A glutamate sits on an exposed strand of the RNA-binding protein KhpA from Granulicella aggregans, flanked by hydrophobic residues and close to a helix bearing two arginines. That surface was our target, and the binder was a 125-residue nanobody. All structures and outcomes here were computed, so please take every effect on binding as a prediction, not a measurement.

The target sequence was: MTEAQIQSGSRGVDGTRQLLERVLLTLVSIPDEVRIQVLTVDDTTTFAVRVAPLDVSRVLGDDGRTVRAMRMILGAVGLRQKHRFILEVEENSE

The nanobody began as: QVQLQESGGGLVQAGGSLRLSCAASGGTFSIGMVGWFRQAPGKEREFVAASTIVTGRTYYADSVRGRFTISRDNAKNTVYLEMNSLKPEDTAVYYCAAGEVGVVLISGESLYDFWGQGTQVTVSS

The two are predicted to dock like this:
Amino acid sequence: MTEAQIQSGSRGVDGTRQLLERVLLTLVSIPDEVRIQVLTVDDTTTFAVRVAPLDVSRVLGDDGRTVRAMRMILGAVGLRQKHRFILEVEENSE
Amino acid sequence: QVQLQESGGGLVQAGGSLRLSCAASGGTFSIGMVGWFRQAPGKEREFVAASTIVTGRTYYADSVRGRFTISRDNAKNTVYLEMNSLKPEDTAVYYCAAGEVGVVLISGESLYDFWGQGTQVTVSS
């Protein structure tokens, strides 16, 4: 068993986080307020995303179209990695 | 596919309390948020309360804040709505709903993918 095979799971999660981050930074107007909290239990990872309040609508899109697209991509990546990704989006505190 | 079933509705006197339950099954680990909606006769369905599954953040409609509490029992895959200080205007069919993406501040129906059949709550004066 090679070193690459042993580490593929953790690199897969971090690579997925980086992909999500790049997408978010393209969508928002205040990139310095983008935060992604990563919470992993067993084979499930949640990305809890925070953005500036004015950027929430850009992340969601019309009727949630954009955030649903992001979730679908995470689902496809998760199937390939035998891992489950959950997406949460939160605006900053009121 | 996620299945949702509400229970706990009924007739209650004004000022009374009820606890609604929503049992979830069939792939519940793909759920990012749960919420409650209600629909009175002749009115549009309206948001009541929601919670994100992992972070547990909650949001309430102004009309129920301080009187209703959303909570979860993850071991039972069950969401609760504790309703206190009930008023006649709380009379409605209450629906449990779930979405694959957790969004704390969304009060509209567009991100809720799965819906229960509803349970009637009637508050008499």

Numbering runs sequentially along each chain, without an antibody scheme, and "position" always refers to the binder. At the start, the binder's CDR3 paired its backbone with target L87 and V89, on either side of that glutamate, E88, and also reached helical R68 and R71. CDR2 met target E88 and E90, while CDR1 rested against target R84. Each variant was built on the best design so far, the reference, and compared with it.

We begin with T to R at position 55 and E to L at position 100, which were superior by the score and became the reference. Threonine had hydrogen-bonded to target E88; arginine kept contact there and added a salt bridge to E90, despite approaching R50. Leucine gained a backbone hydrogen bond to target R71, which glutamate had only grazed. Either substitution could have helped.

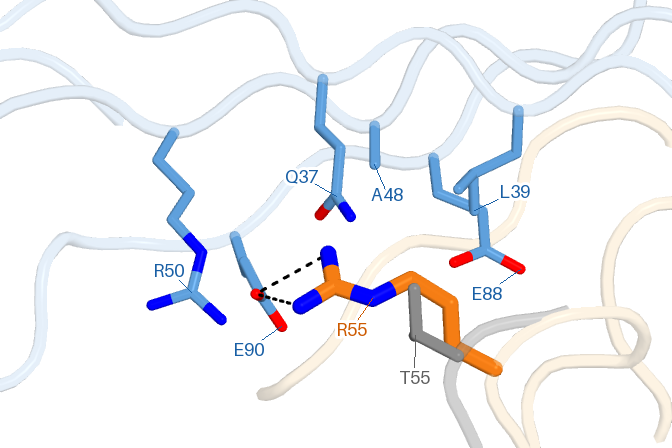
T to R at position 55 near target R50, E88 and E90, with the old side chain gray, the new orange and target residues blue. Dashes in these pictures mark polar contacts in a single prediction; a bond that most other predictions lack is treated as absent in the text.

G to S at position 32 with V to A at position 101 scored as far inferior, and no reliable binding arrangement emerged. The valine had nestled against target V67, R71 and L87. Alanine may have left that patch underfilled, or serine may have crowded target I86.

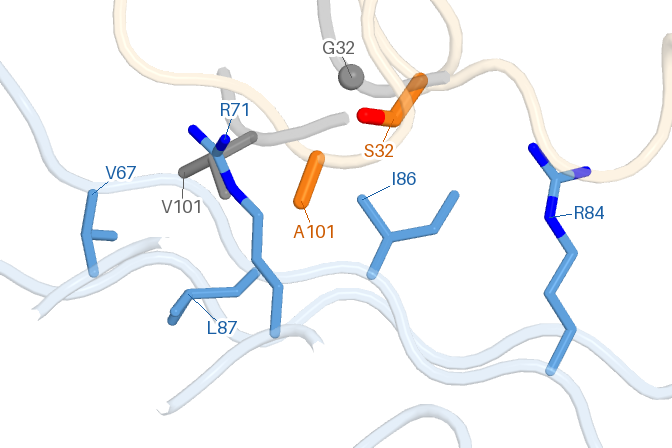
V to A at position 101 and G to S at position 32, near target V67, R71, I86 and L87.

Next came V to I at position 54 and L to F at position 100, an inferior pair. Isoleucine still touched target I86 but lost valine's packing against T46 and backbone bond to E88. Phenylalanine lay against target R71 without leucine's hydrogen bond. Those losses may have contributed.

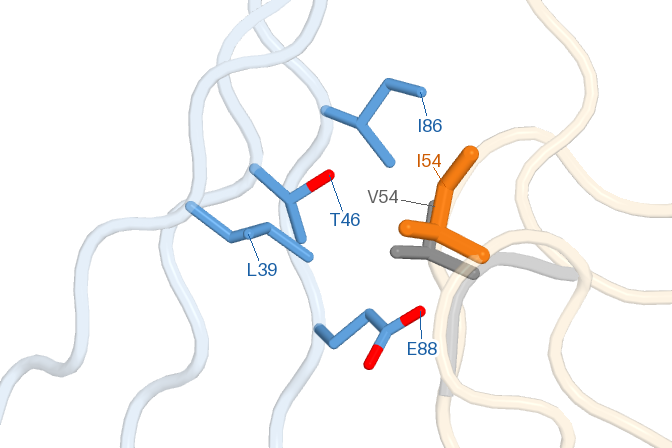
V to I at position 54, near target T46, I86 and E88.

With I to Y at position 31 and G to W at position 102, the design was far inferior and could not be placed confidently. The isoleucine had only brushed target I86, but the glycine had bonded backbone to backbone with L87 and V89, making bulk there the likelier problem.

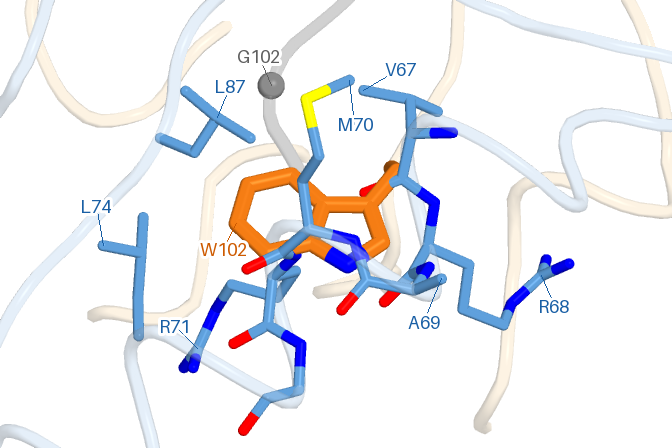
G to W at position 102, overlaid on the reference pose near target V67, R71 and L87.

G to L at position 102, alone, was also far inferior by the score, again without a dependable pose. Glycine has no side chain to accommodate, which probably let CDR3 lie close enough to pair with the target strand.

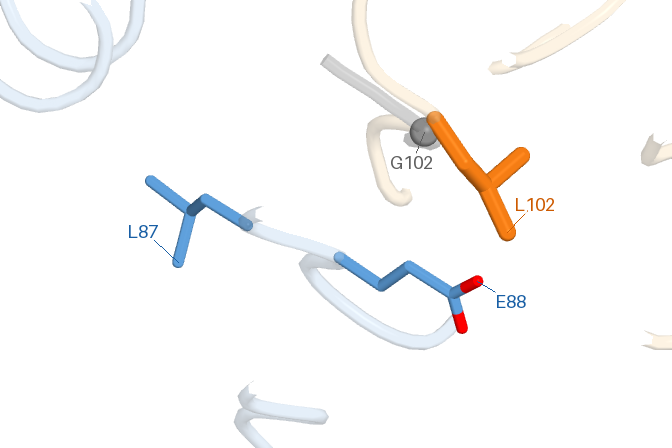
G to L at position 102, beside target L87 and E88.

S to R at position 110 plus Y to H at position 112 proved far inferior, leaving the binder's placement uncertain. Serine had touched target D63 and made a backbone bond to R68, which tyrosine skimmed. Arginine may have been too large, though histidine could also have disturbed the loop.

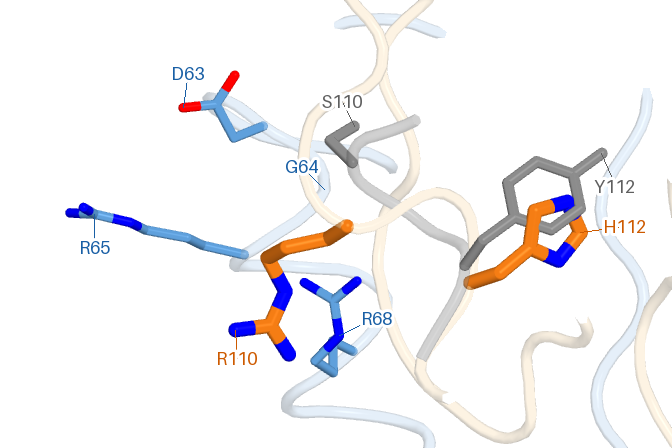
S to R at position 110 and Y to H at position 112, overlaid on the reference pose near target D63 and R68.

F to R at position 29 scored about level and was not kept. Like phenylalanine, arginine leaned on target R84, and it added a salt bridge to D43 and a hydrogen bond to T44. Repulsion from target R84 may have cancelled those gains.

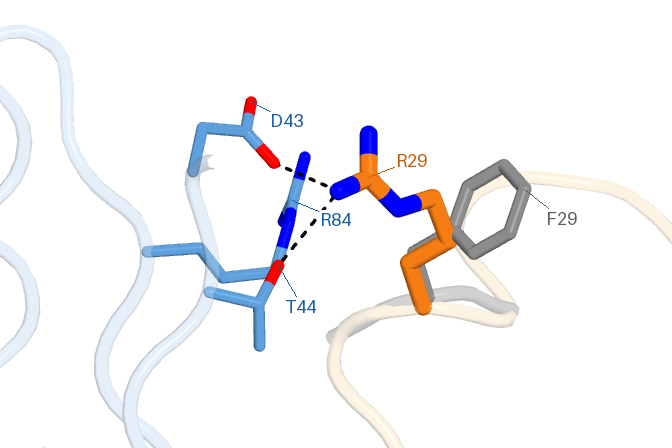
F to R at position 29, near target D43, T44 and R84.

G to A at position 32 with V to I at position 54 was superior by the score, and both were carried forward. Each touched the target only lightly, around I86. Several backbone hydrogen bonds disappeared while binder L100 gained packing against target R71, so the contacts offered no clear explanation. Notice that the same isoleucine had appeared in an inferior pair.

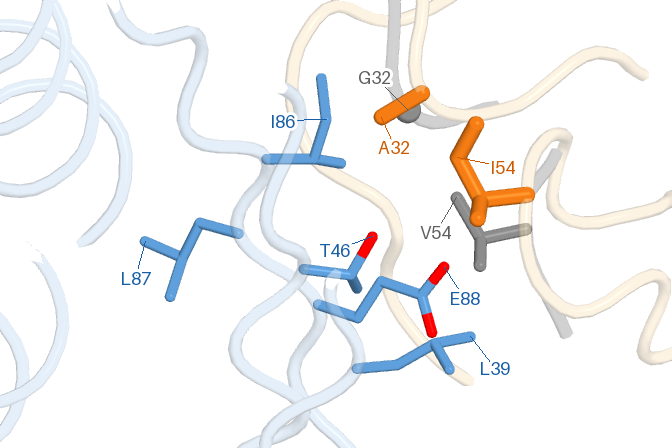
V to I at position 54 and G to A at position 32, near target L39, T46, I86 and L87.

V to L at position 101 and Y to F at position 112 gave a far inferior variant with no trustworthy pose. Leucine may not have fitted valine's space against target V67, R71 and L87, although losing the tyrosine hydroxyl could also have mattered.

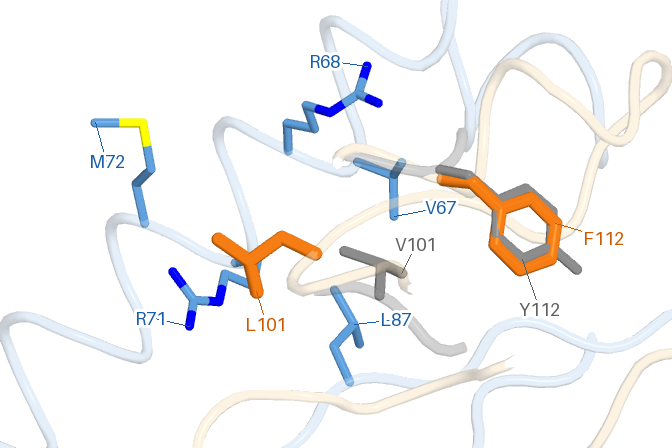
V to L at position 101 and Y to F at position 112, overlaid on the reference pose near target V67, R68 and R71.

Combining R to G at position 55 with S to R at position 110 was far inferior. Glycine gave up salt bridges to target E88 and E90 and a hydrogen bond to Q37. The new arginine formed a salt bridge with target D63, but that apparently could not compensate.

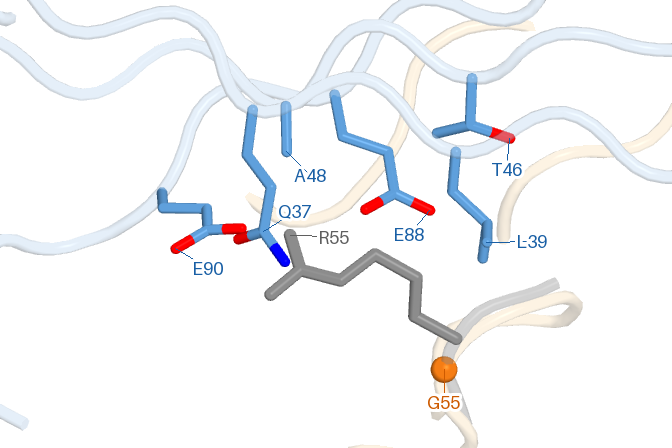
R to G at position 55, near target Q37, E88 and E90.

A to L at position 32 with Y to I at position 112 came out far inferior, and no convincing complex was predicted. Alanine had grazed target I86 and L87, where leucine perhaps lacked room. Tyrosine, with little target contact, may have been supporting its own loop.

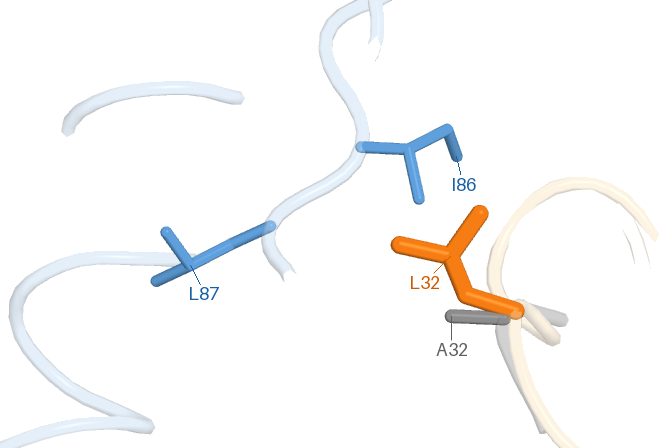
A to L at position 32, overlaid on the reference pose beside target I86 and L87.

R to S at position 55 and D to E at position 113 were together inferior by the score. Serine hydrogen-bonded to target E88 but could not replace arginine's salt bridges. Glutamate, despite keeping aspartate's charge, lost the bridge to target R68, suggesting that length mattered too.

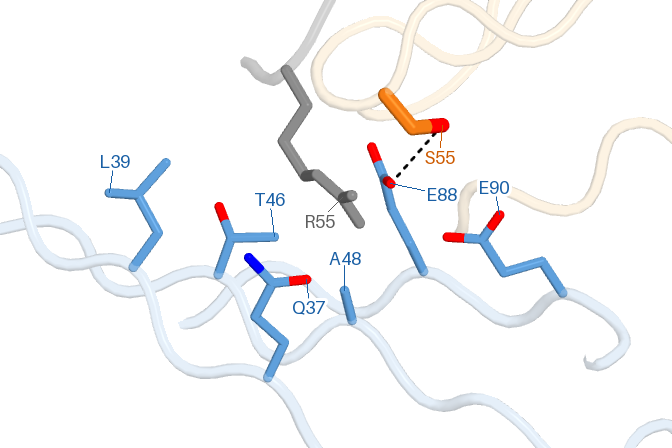
R to S at position 55, near target Q37, E88 and E90.

The single substitution R to I at position 57 was superior and became the reference. Arginine's salt bridge to target E90 vanished, and isoleucine made no lasting contact. Elsewhere, binder L100 and L111 gained backbone bonds to target R71 and R68, respectively, and the latter leucine met target L60. The benefit may therefore have been indirect.

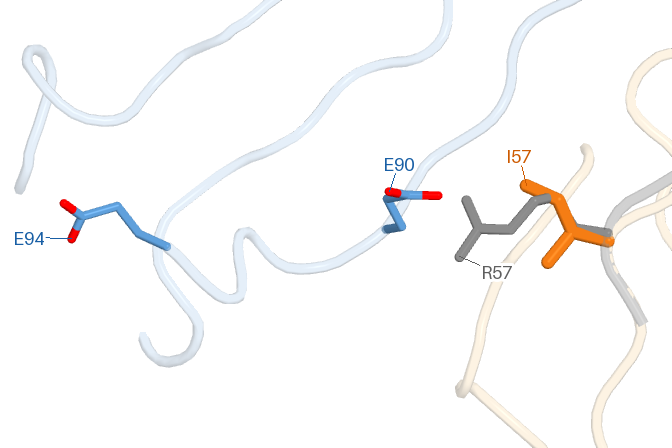
R to I at position 57, near target E90 and E94.

I to V at position 57 with L to I at position 100 was about even, so the reference stayed. Position 57 remained clear of the target, while isoleucine at 100 kept the backbone bond to target R71 and added packing there. These similar side chains seemed interchangeable.

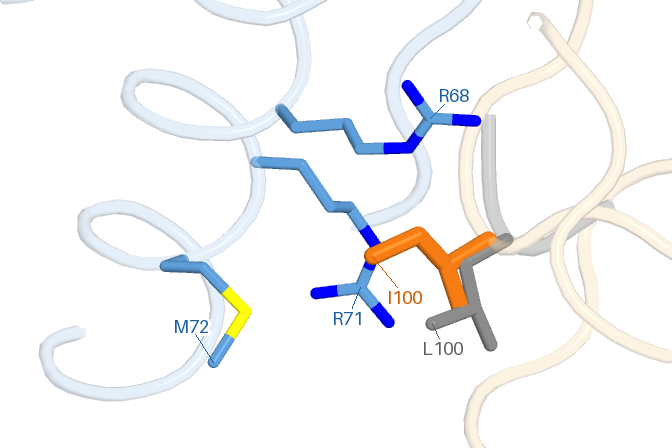
L to I at position 100, near target R68, R71 and M72.

For I to T at position 106 with Y to R at position 112, the score was far inferior. Light contacts with target V56, L60, V89 and R68 disappeared, and the binder shifted. Either a polar group beside that hydrophobic patch or a positive charge near target R68 might have displaced it.

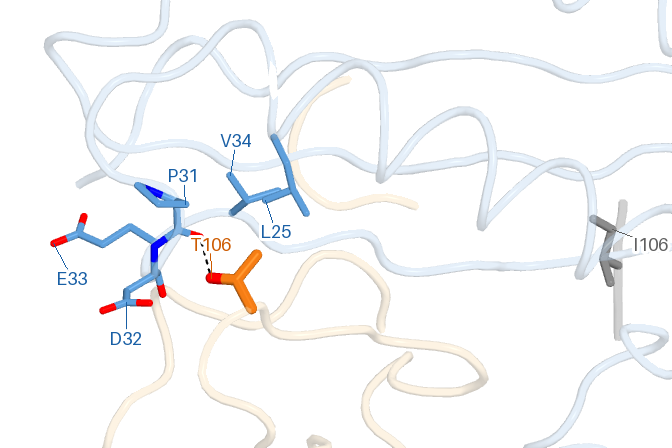
I to T at position 106, with the reference overlaid on the variant's pose near target L25, P31 and V34.

F to Y at position 29 and S to H at position 30 made a superior variant, and both were retained. Tyrosine kept the backbone bond to target R84 and added packing against it, plausibly a favorable meeting of ring and arginine. Histidine only skimmed target R71, R84 and I86, but neither substitution was tested alone.

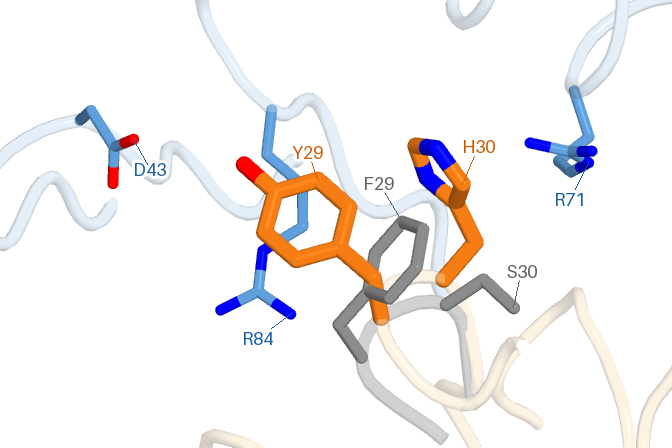
F to Y at position 29 and S to H at position 30, near target D43, R71 and R84.

Y to N at position 29 with L to W at position 100 was inferior. Asparagine scarcely reached target R84, and tryptophan exchanged packing against R71 for a backbone bond. CDR3 also lost contacts with target E91, so the cost could have arisen in either loop.

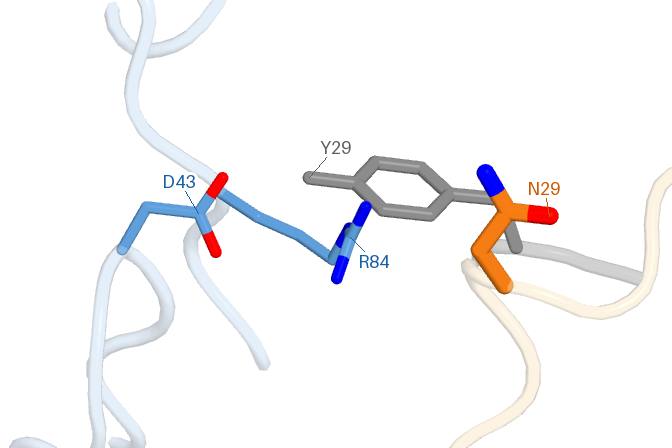
Y to N at position 29, near target D43 and R84.

On its own, L to W at position 111 was inferior by the score. Tryptophan kept contact with target L60 and reached G64, but lost the backbone bond to R68. Binder V104 and I106 lost contacts along the target strand, suggesting that the larger ring had nudged the loop aside.

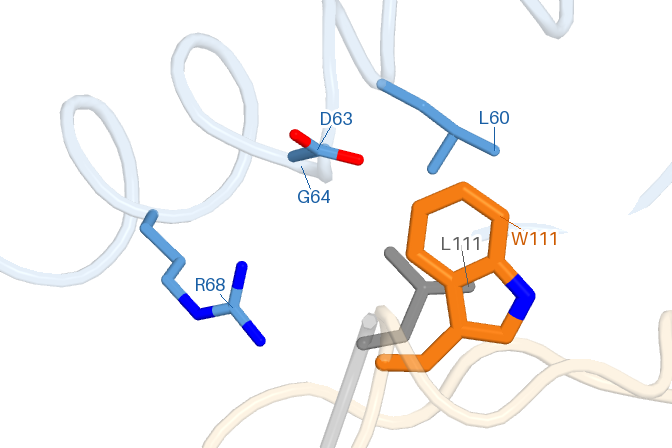
L to W at position 111, near target L60, G64 and R68.

R to N at position 55 proved far inferior. Arginine had engaged target Q37, L39, E88 and E90, whereas asparagine only hydrogen-bonded to E88, and CDR3 lost strand contacts as well. This position probably needed reach and positive charge.

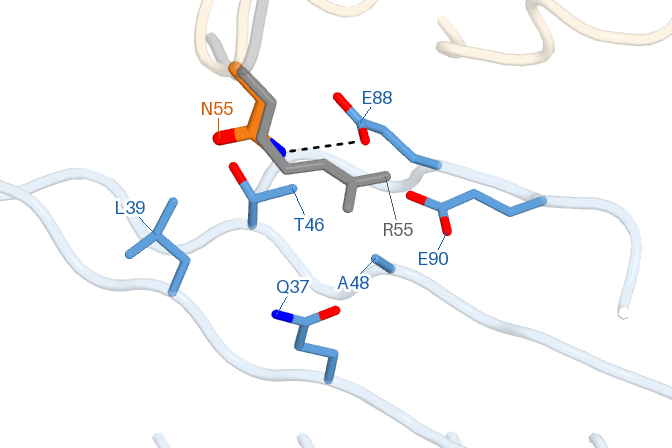
R to N at position 55, near target Q37, L39, E88 and E90.

The best design overall carried Y29, H30, A32, I54, R55, I57 and L100. It was far superior to the start by the score, with a confidently predicted interface.

Its sequence was: QVQLQESGGGLVQAGGSLRLSCAASGGTYHIAMVGWFRQAPGKEREFVAASTIIRGITYYADSVRGRFTISRDNAKNTVYLEMNSLKPEDTAVYYCAAGLVGVVLISGESLYDFWGQGTQVTVSS

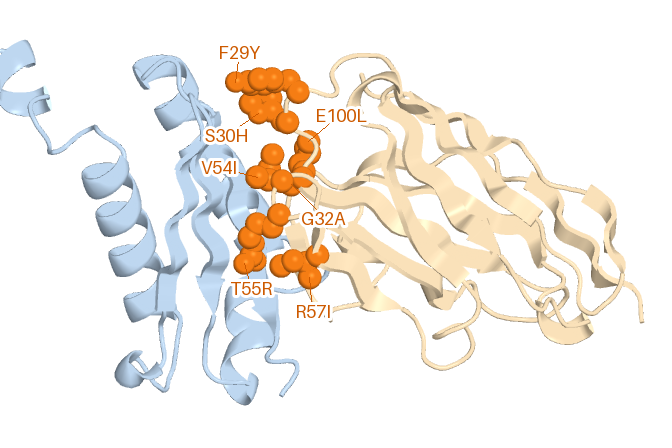
The final complex, with the target pale blue, the binder pale orange and side chains that differ from the start as orange spheres.

So what did this target want? The predictions favored a CDR3 whose G102 and V104 paired with the backbone of target L87, V89 and E91. Around that pairing, they favored medium-sized aliphatic side chains: positions 100 and 101 against target R71, and 106 and 111 against target L60. The preferred design also offered arginine at 55 to target E88 and E90, aspartate at 113 to target R68, an aromatic ring at 29 to target R84, and a small alanine at 32 to target I86.

The predictions argued against bulk at position 102, tryptophan at 111, a short neutral residue at 55 and keeping arginine at 57. They also favored leaving binder V101, S110 and Y112 alone, though that evidence came only from paired substitutions.